# Shaping a minibinder's interface with a Corynebacterium AMIN-like domain protein

The target was an AMIN-like domain-containing (lipo)protein from Corynebacterium, or possibly one domain of it.

Target sequence: MIPIGMIVGNYDDYDQVTINFAGTNTPEWTAEYIDNPTQQGSGRPIKYDGDHALNLYIKNVAMPFEVGRDDPNLSPVPGIGSAVSEVRSGGTFEGQAQFVIGLKDSKHPYKVHTEQNPTRLIIDVQH

Starting binder sequence: NQLYIAVPVRIASPEFMKALLALLQASASEIERVARERSKGLSEEERELFRGIVATIKRFKEELERRQ

In silico complex, binder last:
Amino acid sequence: MIPIGMIVGNYDDYDQVTINFAGTNTPEWTAEYIDNPTQQGSGRPIKYDGDHALNLYIKNVAMPFEVGRDDPNLSPVPGIGSAVSEVRSGGTFEGQAQFVIGLKDSKHPYKVHTEQNPTRLIIDVQH
Amino acid sequence: NQLYIAVPVRIASPEFMKALLALLQASASEIERVARERSKGLSEEERELFRGIVATIKRFKEELERRQ
Repeated sequence: MIPIGMIVGNYDDYDQVTINFAGTNTPEWTAEYIDNPTQQGSGRPIKYDGDHALNLYIKNVAMPFEVGRDDPNLSPVPGIGSAVSEVRSGGTFEGQAQFVIGLKDSKHPYKVHTEQNPTRLIIDVQH
Repeated sequence: NQLYIAVPVRIASPEFMKALLALLQASASEIERVARERSKGLSEEERELFRGIVATIKRFKEELERRQ
């Protein structure tokens, strides 16, 4: 599967980040706060808008060329609520995609889950 | 409450944008019908992203209706 889009939502008690995938696999993911994120492989810093960064790592992701697709070239998405300041792709390295979620003010509590048909990874960030 | 939907430039065809607008105007109960009708004019690549957007918009509209 490969990531093909991002959506940011502002709800009453949380902001929501949705990562859309092409393909039918269930994402395996890890998430942790790392304020100075770096690109996988190169080690170059990843700039983000926010006071803290939630780093999301997703396994079983193909490079676009491995599935005969053009690079989706996901542009950063601005936040529209009180918790998320932006979401950006950190790229994919050795089958693992990285996303950086910039957060306002504090390290907000968050929850991550997956949905299928179609495959989505959903991050709820509490206000 | 608000939703920001990012569409990659190469997927943002006129047909895709028309389909997206139709979804935004539909009620939660109409979303699946509107999605099926509007998907007919989309390429396979466009449909992949469109289905994910449909799921999110439906959830968003259901949440707005619940608040009433």

All structures and binding outcomes described here were predicted by computation, not measured in a laboratory.

## The binder's strand and the adjoining loop

The first design made the binder edits Q2N and F60M. Gln2, in the strand, had paired backbones with the target's Asn10, and Phe60, in the third helix, had rested against the target's Tyr11. Predicted binding trailed that of the running best, the starting design. Met60 still reached Tyr11, but Asn2 only grazed Asn10, and the binder's Arg67 stopped packing against the target's Asp12. This end of the interface probably loosened.

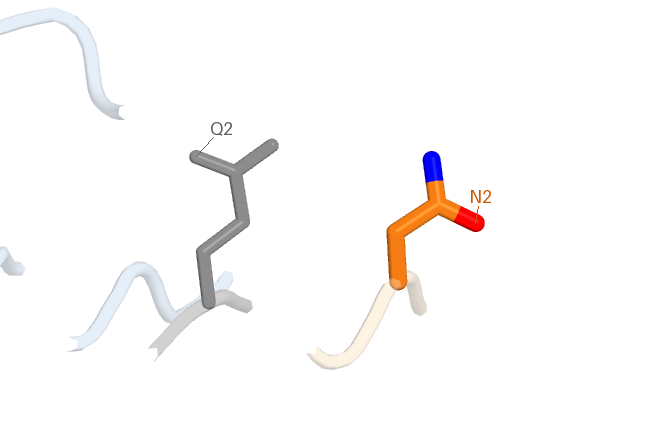
Q2N, with the old binder laid onto the new pose; old side chains are gray, new ones orange and target residues blue, though none is near enough to appear here. Throughout, dashed lines are the polar contacts of just the one model drawn; a bond that most other predictions lack is treated as absent in the text.

Next came Y4M, I5F and F60E. Tyr4 had paired with the target's Val8 and covered its Val77, Pro78 and Ile80, while Ile5 and Phe60 had met its Ile7 and Tyr11. Under these edits, the modelled interface became far weaker. The binder could not be placed reliably, so crowding at Ile7 and a poorly tolerated charge beside Tyr11 remained guesses.

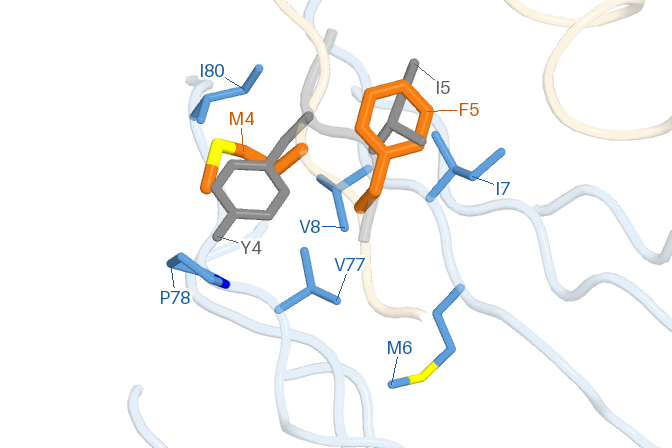
Y4M and I5F beside the target's Ile7, Val8, Val77, Pro78 and Ile80.

R10S and I11F altered the binder's loop, where Arg10 had touched the target's Asp70 and Ile11 had no regular partner. The prediction was no gain, no loss, and neither edit was kept. Neither new residue held a contact, and the binder's Ala55 left the target's Arg120. The contact with Asp70 apparently mattered little here.

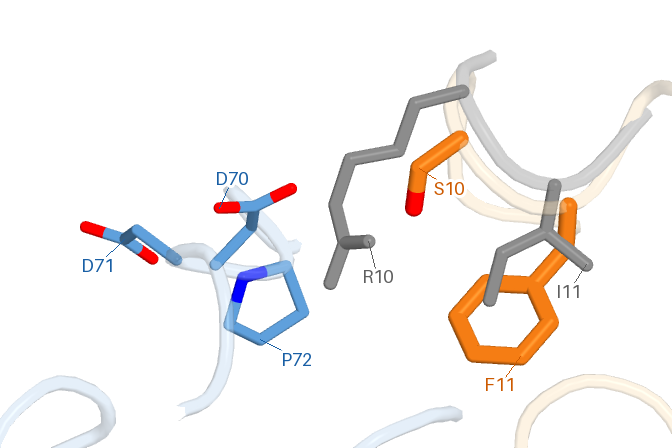
R10S and I11F with the target's Asp70, Asp71 and Pro72.

In the same loop, P8E and R10V replaced Pro8, which had brushed the target's Ile4, Pro72 and Leu74, and Arg10, beside its Asp70. Computed affinity decreased relative to the running best. No dependable pose emerged, although a glutamate would plausibly sit poorly among those nonpolar neighbours.

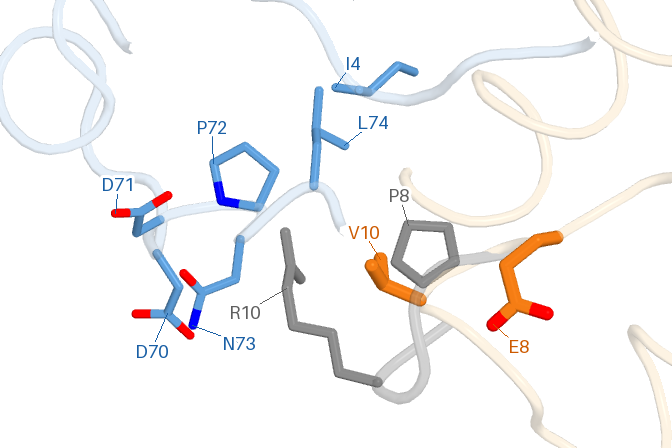
P8E and R10V laid onto the earlier design's pose, near the target's Ile4, Asp70, Pro72 and Leu74.

Y4L, A6L and R10V followed. Tyr4 and Ala6 had paired with the target's Val8 and Met6, and Arg10 had met its Asp70. This variant's predicted binding fell short of the running best's. Leu4 preserved the tyrosine's contacts, Val10 skimmed the target's Asp70 and Asp71, and the binder's Asn1 bonded to the backbone of target Asp12. Leu6 reached the target's Val77 but lost the pairing with Met6, possibly a poor trade.

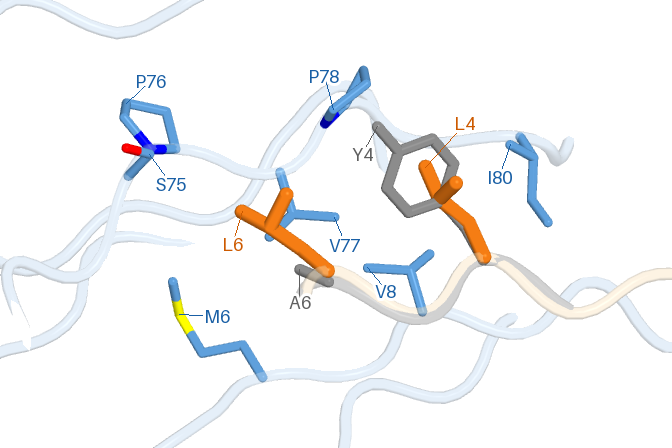
Y4L and A6L with the target's Met6, Val8, Val77, Pro78 and Ile80.

## The target's surface from Ile4 to Asp12

L49F, F60K and E63D all lay in the binder's third helix. Leu49 had sat against the target's Ile4 and Asn20, and Phe60 and Glu63 against its Tyr11. The interface was predicted to weaken. Phe49 added the target's Gly5, Lys60 kept Tyr11 and bonded to the backbone of target Asn10, and the binder's Ala6 gained target Val77. The shorter Asp63, however, lost contact. Poorer coverage of Tyr11 may have outweighed the additions.

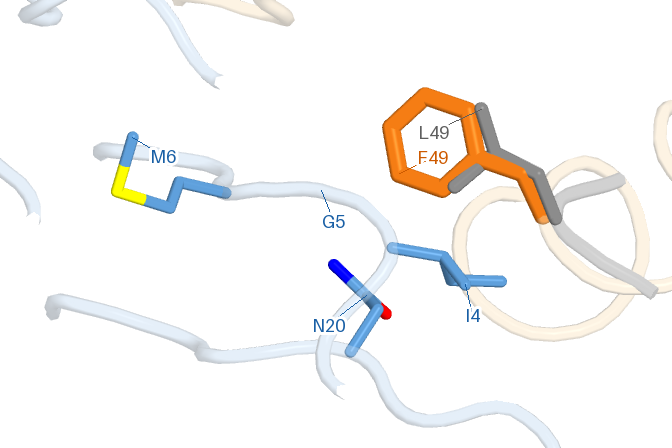
L49F beside the target's Ile4, Gly5, Met6 and Asn20.

Another design combined N1Q, Y4F and R67Q. Asn1 had touched the target's Asn10 and Tyr11, Tyr4 its Val8 and the patch around Val77, and Arg67 had formed a salt bridge with its Asp12. The variant was one to drop, with poorer expected binding. Phe4 retained the tyrosine's contacts, and both glutamines hydrogen-bonded to Asp12. Yet the salt bridge was gone, as was the pairing of binder Ala6 with target Met6, and either loss could have been responsible.

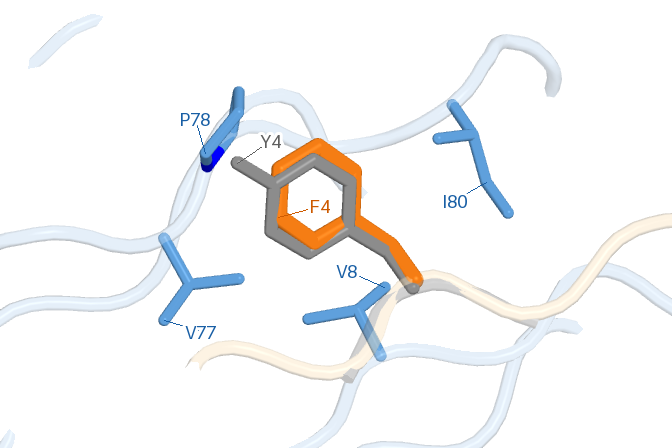
Y4F with the target's Val8, Val77, Pro78 and Ile80.

P8A, R36E and A55I were tried together. Pro8 had lightly touched the target's Ile4, Pro72 and Leu74, Arg36 in the second helix had no lasting contact, and Ala55 in the third had met the target's Arg120. Predicted affinity increased, and this design became the running best.

Ala8 paired backbones with Ile4 and nestled against Ile4 and Pro72, while Ile55 stayed on Arg120. The binder's Val9 also paired with Pro72, and its Ile11 and Gln2 reached the target's Ile4 and Ile80, respectively. Proline lacks a backbone NH, so alanine may have let the strand pairing extend, although that edit was never tested alone.

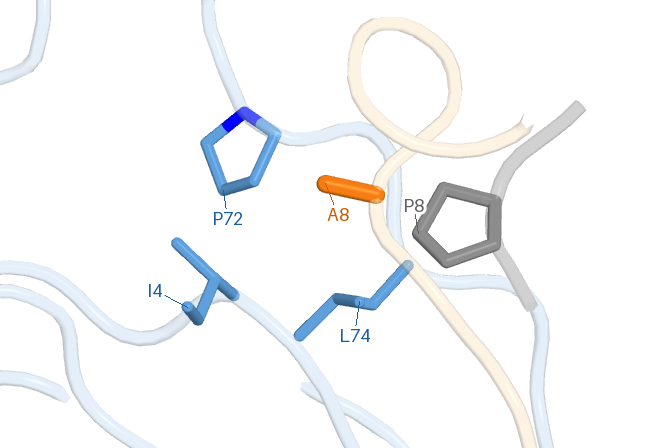
P8A among the target's Ile4, Pro72 and Leu74.

## The third helix and its neighbours

On that new background, I11F, T56A and F60A changed residues that had leaned on the target's Ile4, Ile7 and Tyr11, respectively. Modelled binding lagged far behind that of the running best. The pose was uncertain, but the alanines probably removed much of the surface with which the helix gripped the target.

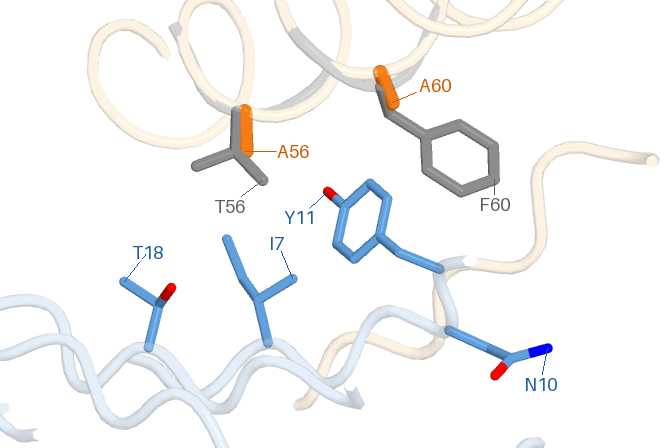
T56A and F60A with the target's Ile7, Asn10, Tyr11 and Thr18.

K18E and E45D came next. Lys18, in the first helix, had no consistent partner, whereas Glu45, in the third, had formed a salt bridge with the target's Arg69. The computed interface became neither stronger nor weaker, and the running best stood. Neither new residue engaged the target, suggesting that the bridge was dispensable, as solvent-exposed ones often are.

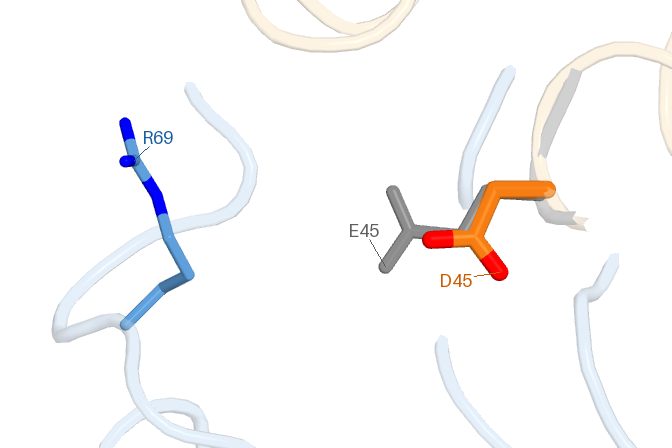
E45D and the target's Arg69.

L49K and R59Y replaced Leu49, against the target's Ile4 and Asn20, and Arg59, which had bridged to its Glu115 while lying near its similarly charged Arg120. This variant was discarded, as it was predicted to bind far worse. No trustworthy pose showed why. Burying lysine beside Ile4 and giving up the salt bridge were both plausible costs.

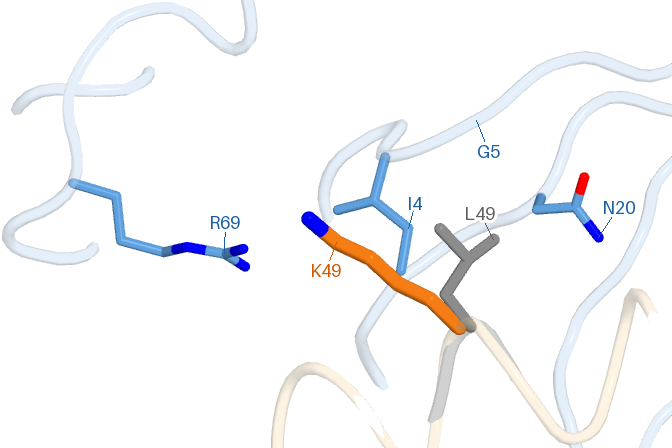
L49K laid onto the earlier design's pose, with the target's Ile4, Gly5, Asn20 and Arg69.

Q2I, I5V and L49F spanned strand and helix. Gln2 had engaged the target's Asn10 and Ile80, Ile5 its Ile7, and Leu49 its Ile4 and Asn20. Against the running best, expected affinity decreased. Those contacts all survived, Phe49 added target Gly5, and the binder's Leu3 reached Ile7, but its Val9 no longer paired with target Pro72. Phenylalanine at position 49 had now appeared in two weaker designs, so its bulk may have disturbed the fit.

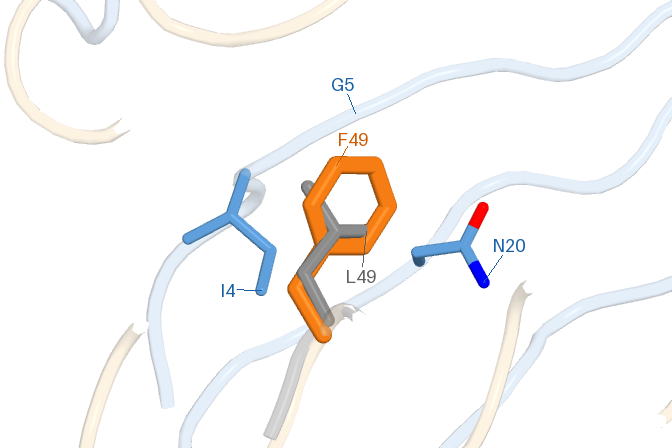
L49F against the target's Ile4, Gly5 and Asn20.

## The target's long loop, Asp70 to Ile80

Y4N, V9P and I11F were then combined. Tyr4 had paired with the target's Val8 and lain across its Val77, Pro78 and Ile80, Val9 had paired with its Pro72, and Ile11 had touched its Ile4. Predicted binding surpassed that of the running best, and all three edits were carried forward.

Asn4 kept the Val8 pairing and hydrogen-bonded to the backbone of Pro78. Pro9 exchanged the Pro72 bond for contact with the target's Asn73, and Phe11 stayed on Ile4. A short polar side chain may have suited the target loop's backbone, and proline may have stiffened the binder's own loop, but their contributions could not be separated.

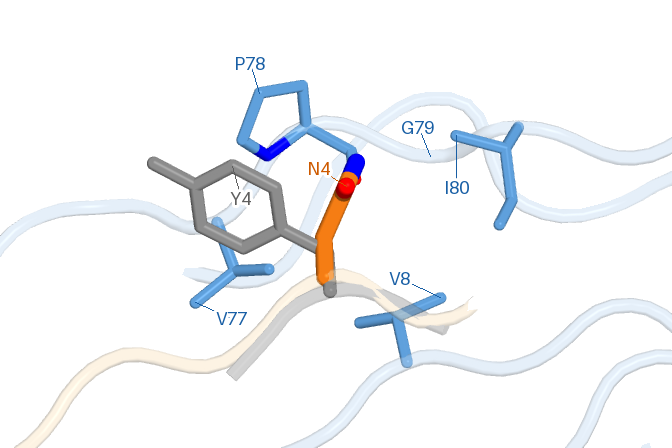
Y4N with the target's Val8, Val77, Pro78, Gly79 and Ile80.

The next edits were A6R and E63Y. Ala6 had offered only backbone pairing with the target's Met6, and Glu63 had touched its Tyr11 while sitting near its negatively charged Asp12. Under these edits, the modelled interface became stronger, giving a new running best.

Arg6 kept the pairing, stretched along the target's Ser75 and Val77, and bonded to the backbone of its Pro76. Tyr63 lay against Tyr11 and Asp12, hydrogen-bonding to the latter's backbone and side chain. The binder's Asn1 also gained a bond to the backbone of target Asn10. Arginine's reach and the replacement of charge repulsion with hydrogen bonds could both have helped.

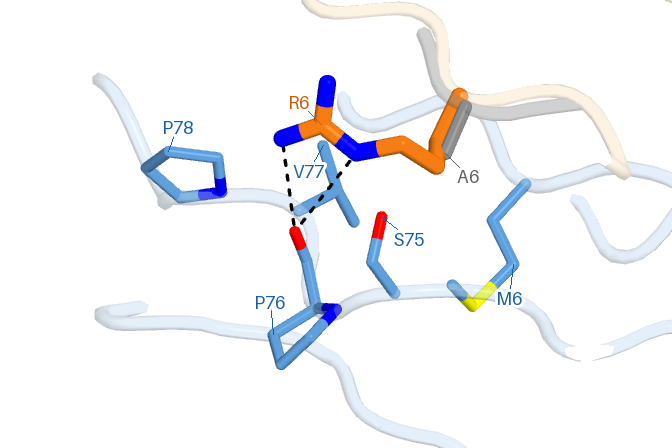
A6R alongside the target's Met6, Ser75, Pro76, Val77 and Pro78.

R6Y, E48I and G52K followed. Arg6 had engaged the target's Met6 and Ser75 through Val77, Glu48 its Ala22 and Gly23 backbone, and Gly52 had just skirted its Asn20, Pro118 and Arg120. The design was dropped for far poorer predicted binding.

Tyr6 kept its pairing and packing but lacked the bond to target Pro76, and Ile48 lost contact. Lys52 pressed against Asn20 and Pro118 and bonded to the backbones of target Phe21 and Thr119. The binder's Ile53 and Ile55 gained contacts, but its Ala8, Pro9 and Arg51 parted from target Pro72, Asn73 and Pro118. A long side chain in glycine's place may have forced a costly readjustment.

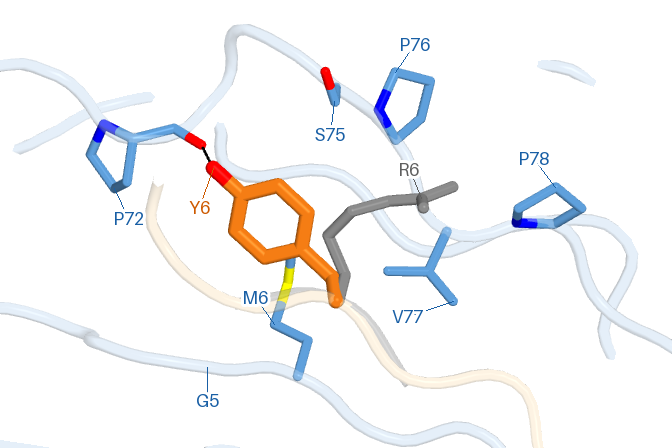
R6Y with the target's Met6, Pro72, Ser75, Pro76 and Val77.

## Charged contacts and the paired strands

R10A, R59K and R67T replaced arginines that had formed salt bridges with the target's Asp70, Glu115 and Asp12, respectively. Computed affinity fell sharply from that of the running best. The bridges vanished and the pose shifted. Ala10 paired with target Ile4, Lys59 remained near the positive charge of target Arg120, and Thr67 hardly reached Asp12.

The binder's strand also slipped: its Asn4 and Arg6 now paired with target Asn10 and Val8, and its Asn1 and Gln2 lost their hydrogen bonds. Together the arginines may have held the alignment, although Arg10 had earlier been replaced without evident cost.

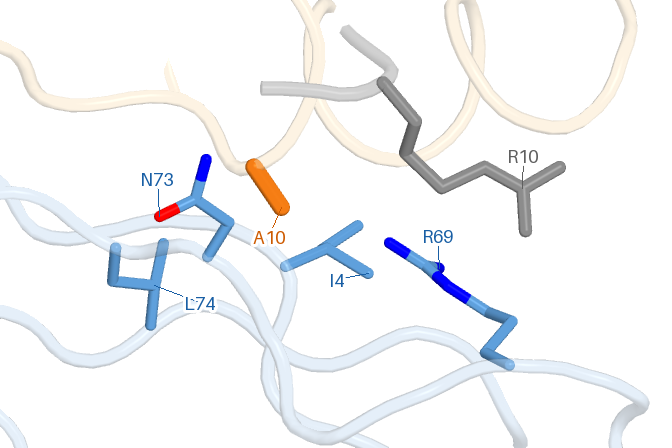
R10A, with the old binder laid onto the new pose, near the target's Ile4, Arg69, Asn73 and Leu74.

N4H was combined with the reversions R6A and Y63E. Asn4 had contacted the target's Val8, Pro78 and Ile80, Arg6 its Met6 and Ser75 through Val77, and Tyr63 its Tyr11 and Asp12. Predicted binding trailed that of the running best. His4 kept the asparagine's contacts and added Val77, and the binder's Asn1 and Ile53 gained packing. However, Ala6 retained only Met6, and Glu63 only Tyr11. This supported a role for Arg6, Tyr63 or both, without excluding a cost from histidine.

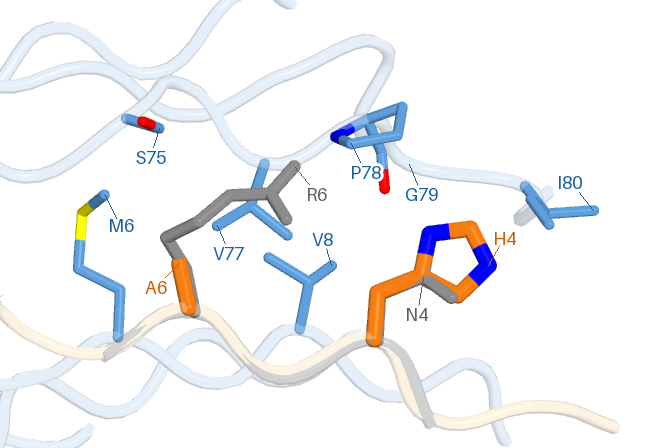
N4H and R6A with the target's Met6, Val8, Ser75, Val77, Pro78 and Ile80.

## What this target wants from a binder

The best design overall carried Y4N, A6R, P8A, V9P, I11F, R36E, A55I and E63Y. Its interface was modelled with confidence, and it was predicted to bind far better than the start.

Final sequence: NQLNIRVAPRFASPEFMKALLALLQASASEIERVAEERSKGLSEEERELFRGIVITIKRFKEYLERRQ

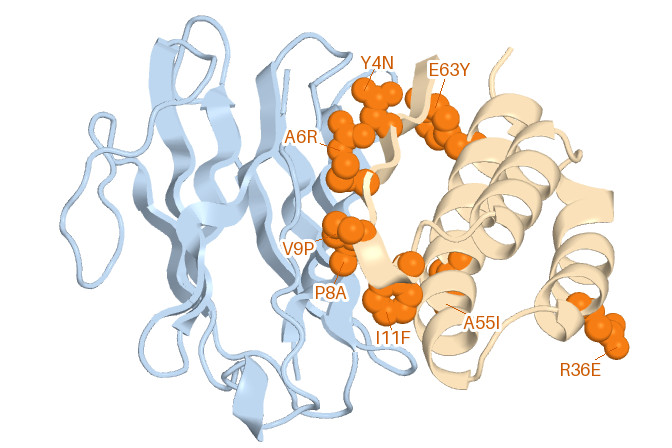
The final complex, with the target pale blue, the binder pale orange and side chains that differ from the start as orange spheres.

The predictions favored a binder whose backbone at positions 2, 4, 6 and 8 paired with the target's Asn10, Val8, Met6 and Ile4. Along that stretch, they preferred a small polar Asn4 and a long Arg6, both bonding to the backbone of the target's long loop, with nonpolar Ile5 against target Ile7. Ala8 supplied a free backbone NH, followed by Pro9 against target Asn73.

On the binder's third helix, they favored aliphatic Leu49 by target Ile4, Thr56 by target Ile7, and aromatic Phe60 and Tyr63 around target Tyr11, with the tyrosine also bonding to target Asp12. The binder's Arg59 and Arg67 provided positive partners for the target's Glu115 and Asp12.

The predictions disfavored designs with charge or extra bulk at binder position 49, a long side chain at 52, no aromatic ring at 60, an acid at 63, or disrupted strand pairing. Added contacts often failed to offset lost ones. Because every design changed several residues, these preferences remained inferences from combinations of edits.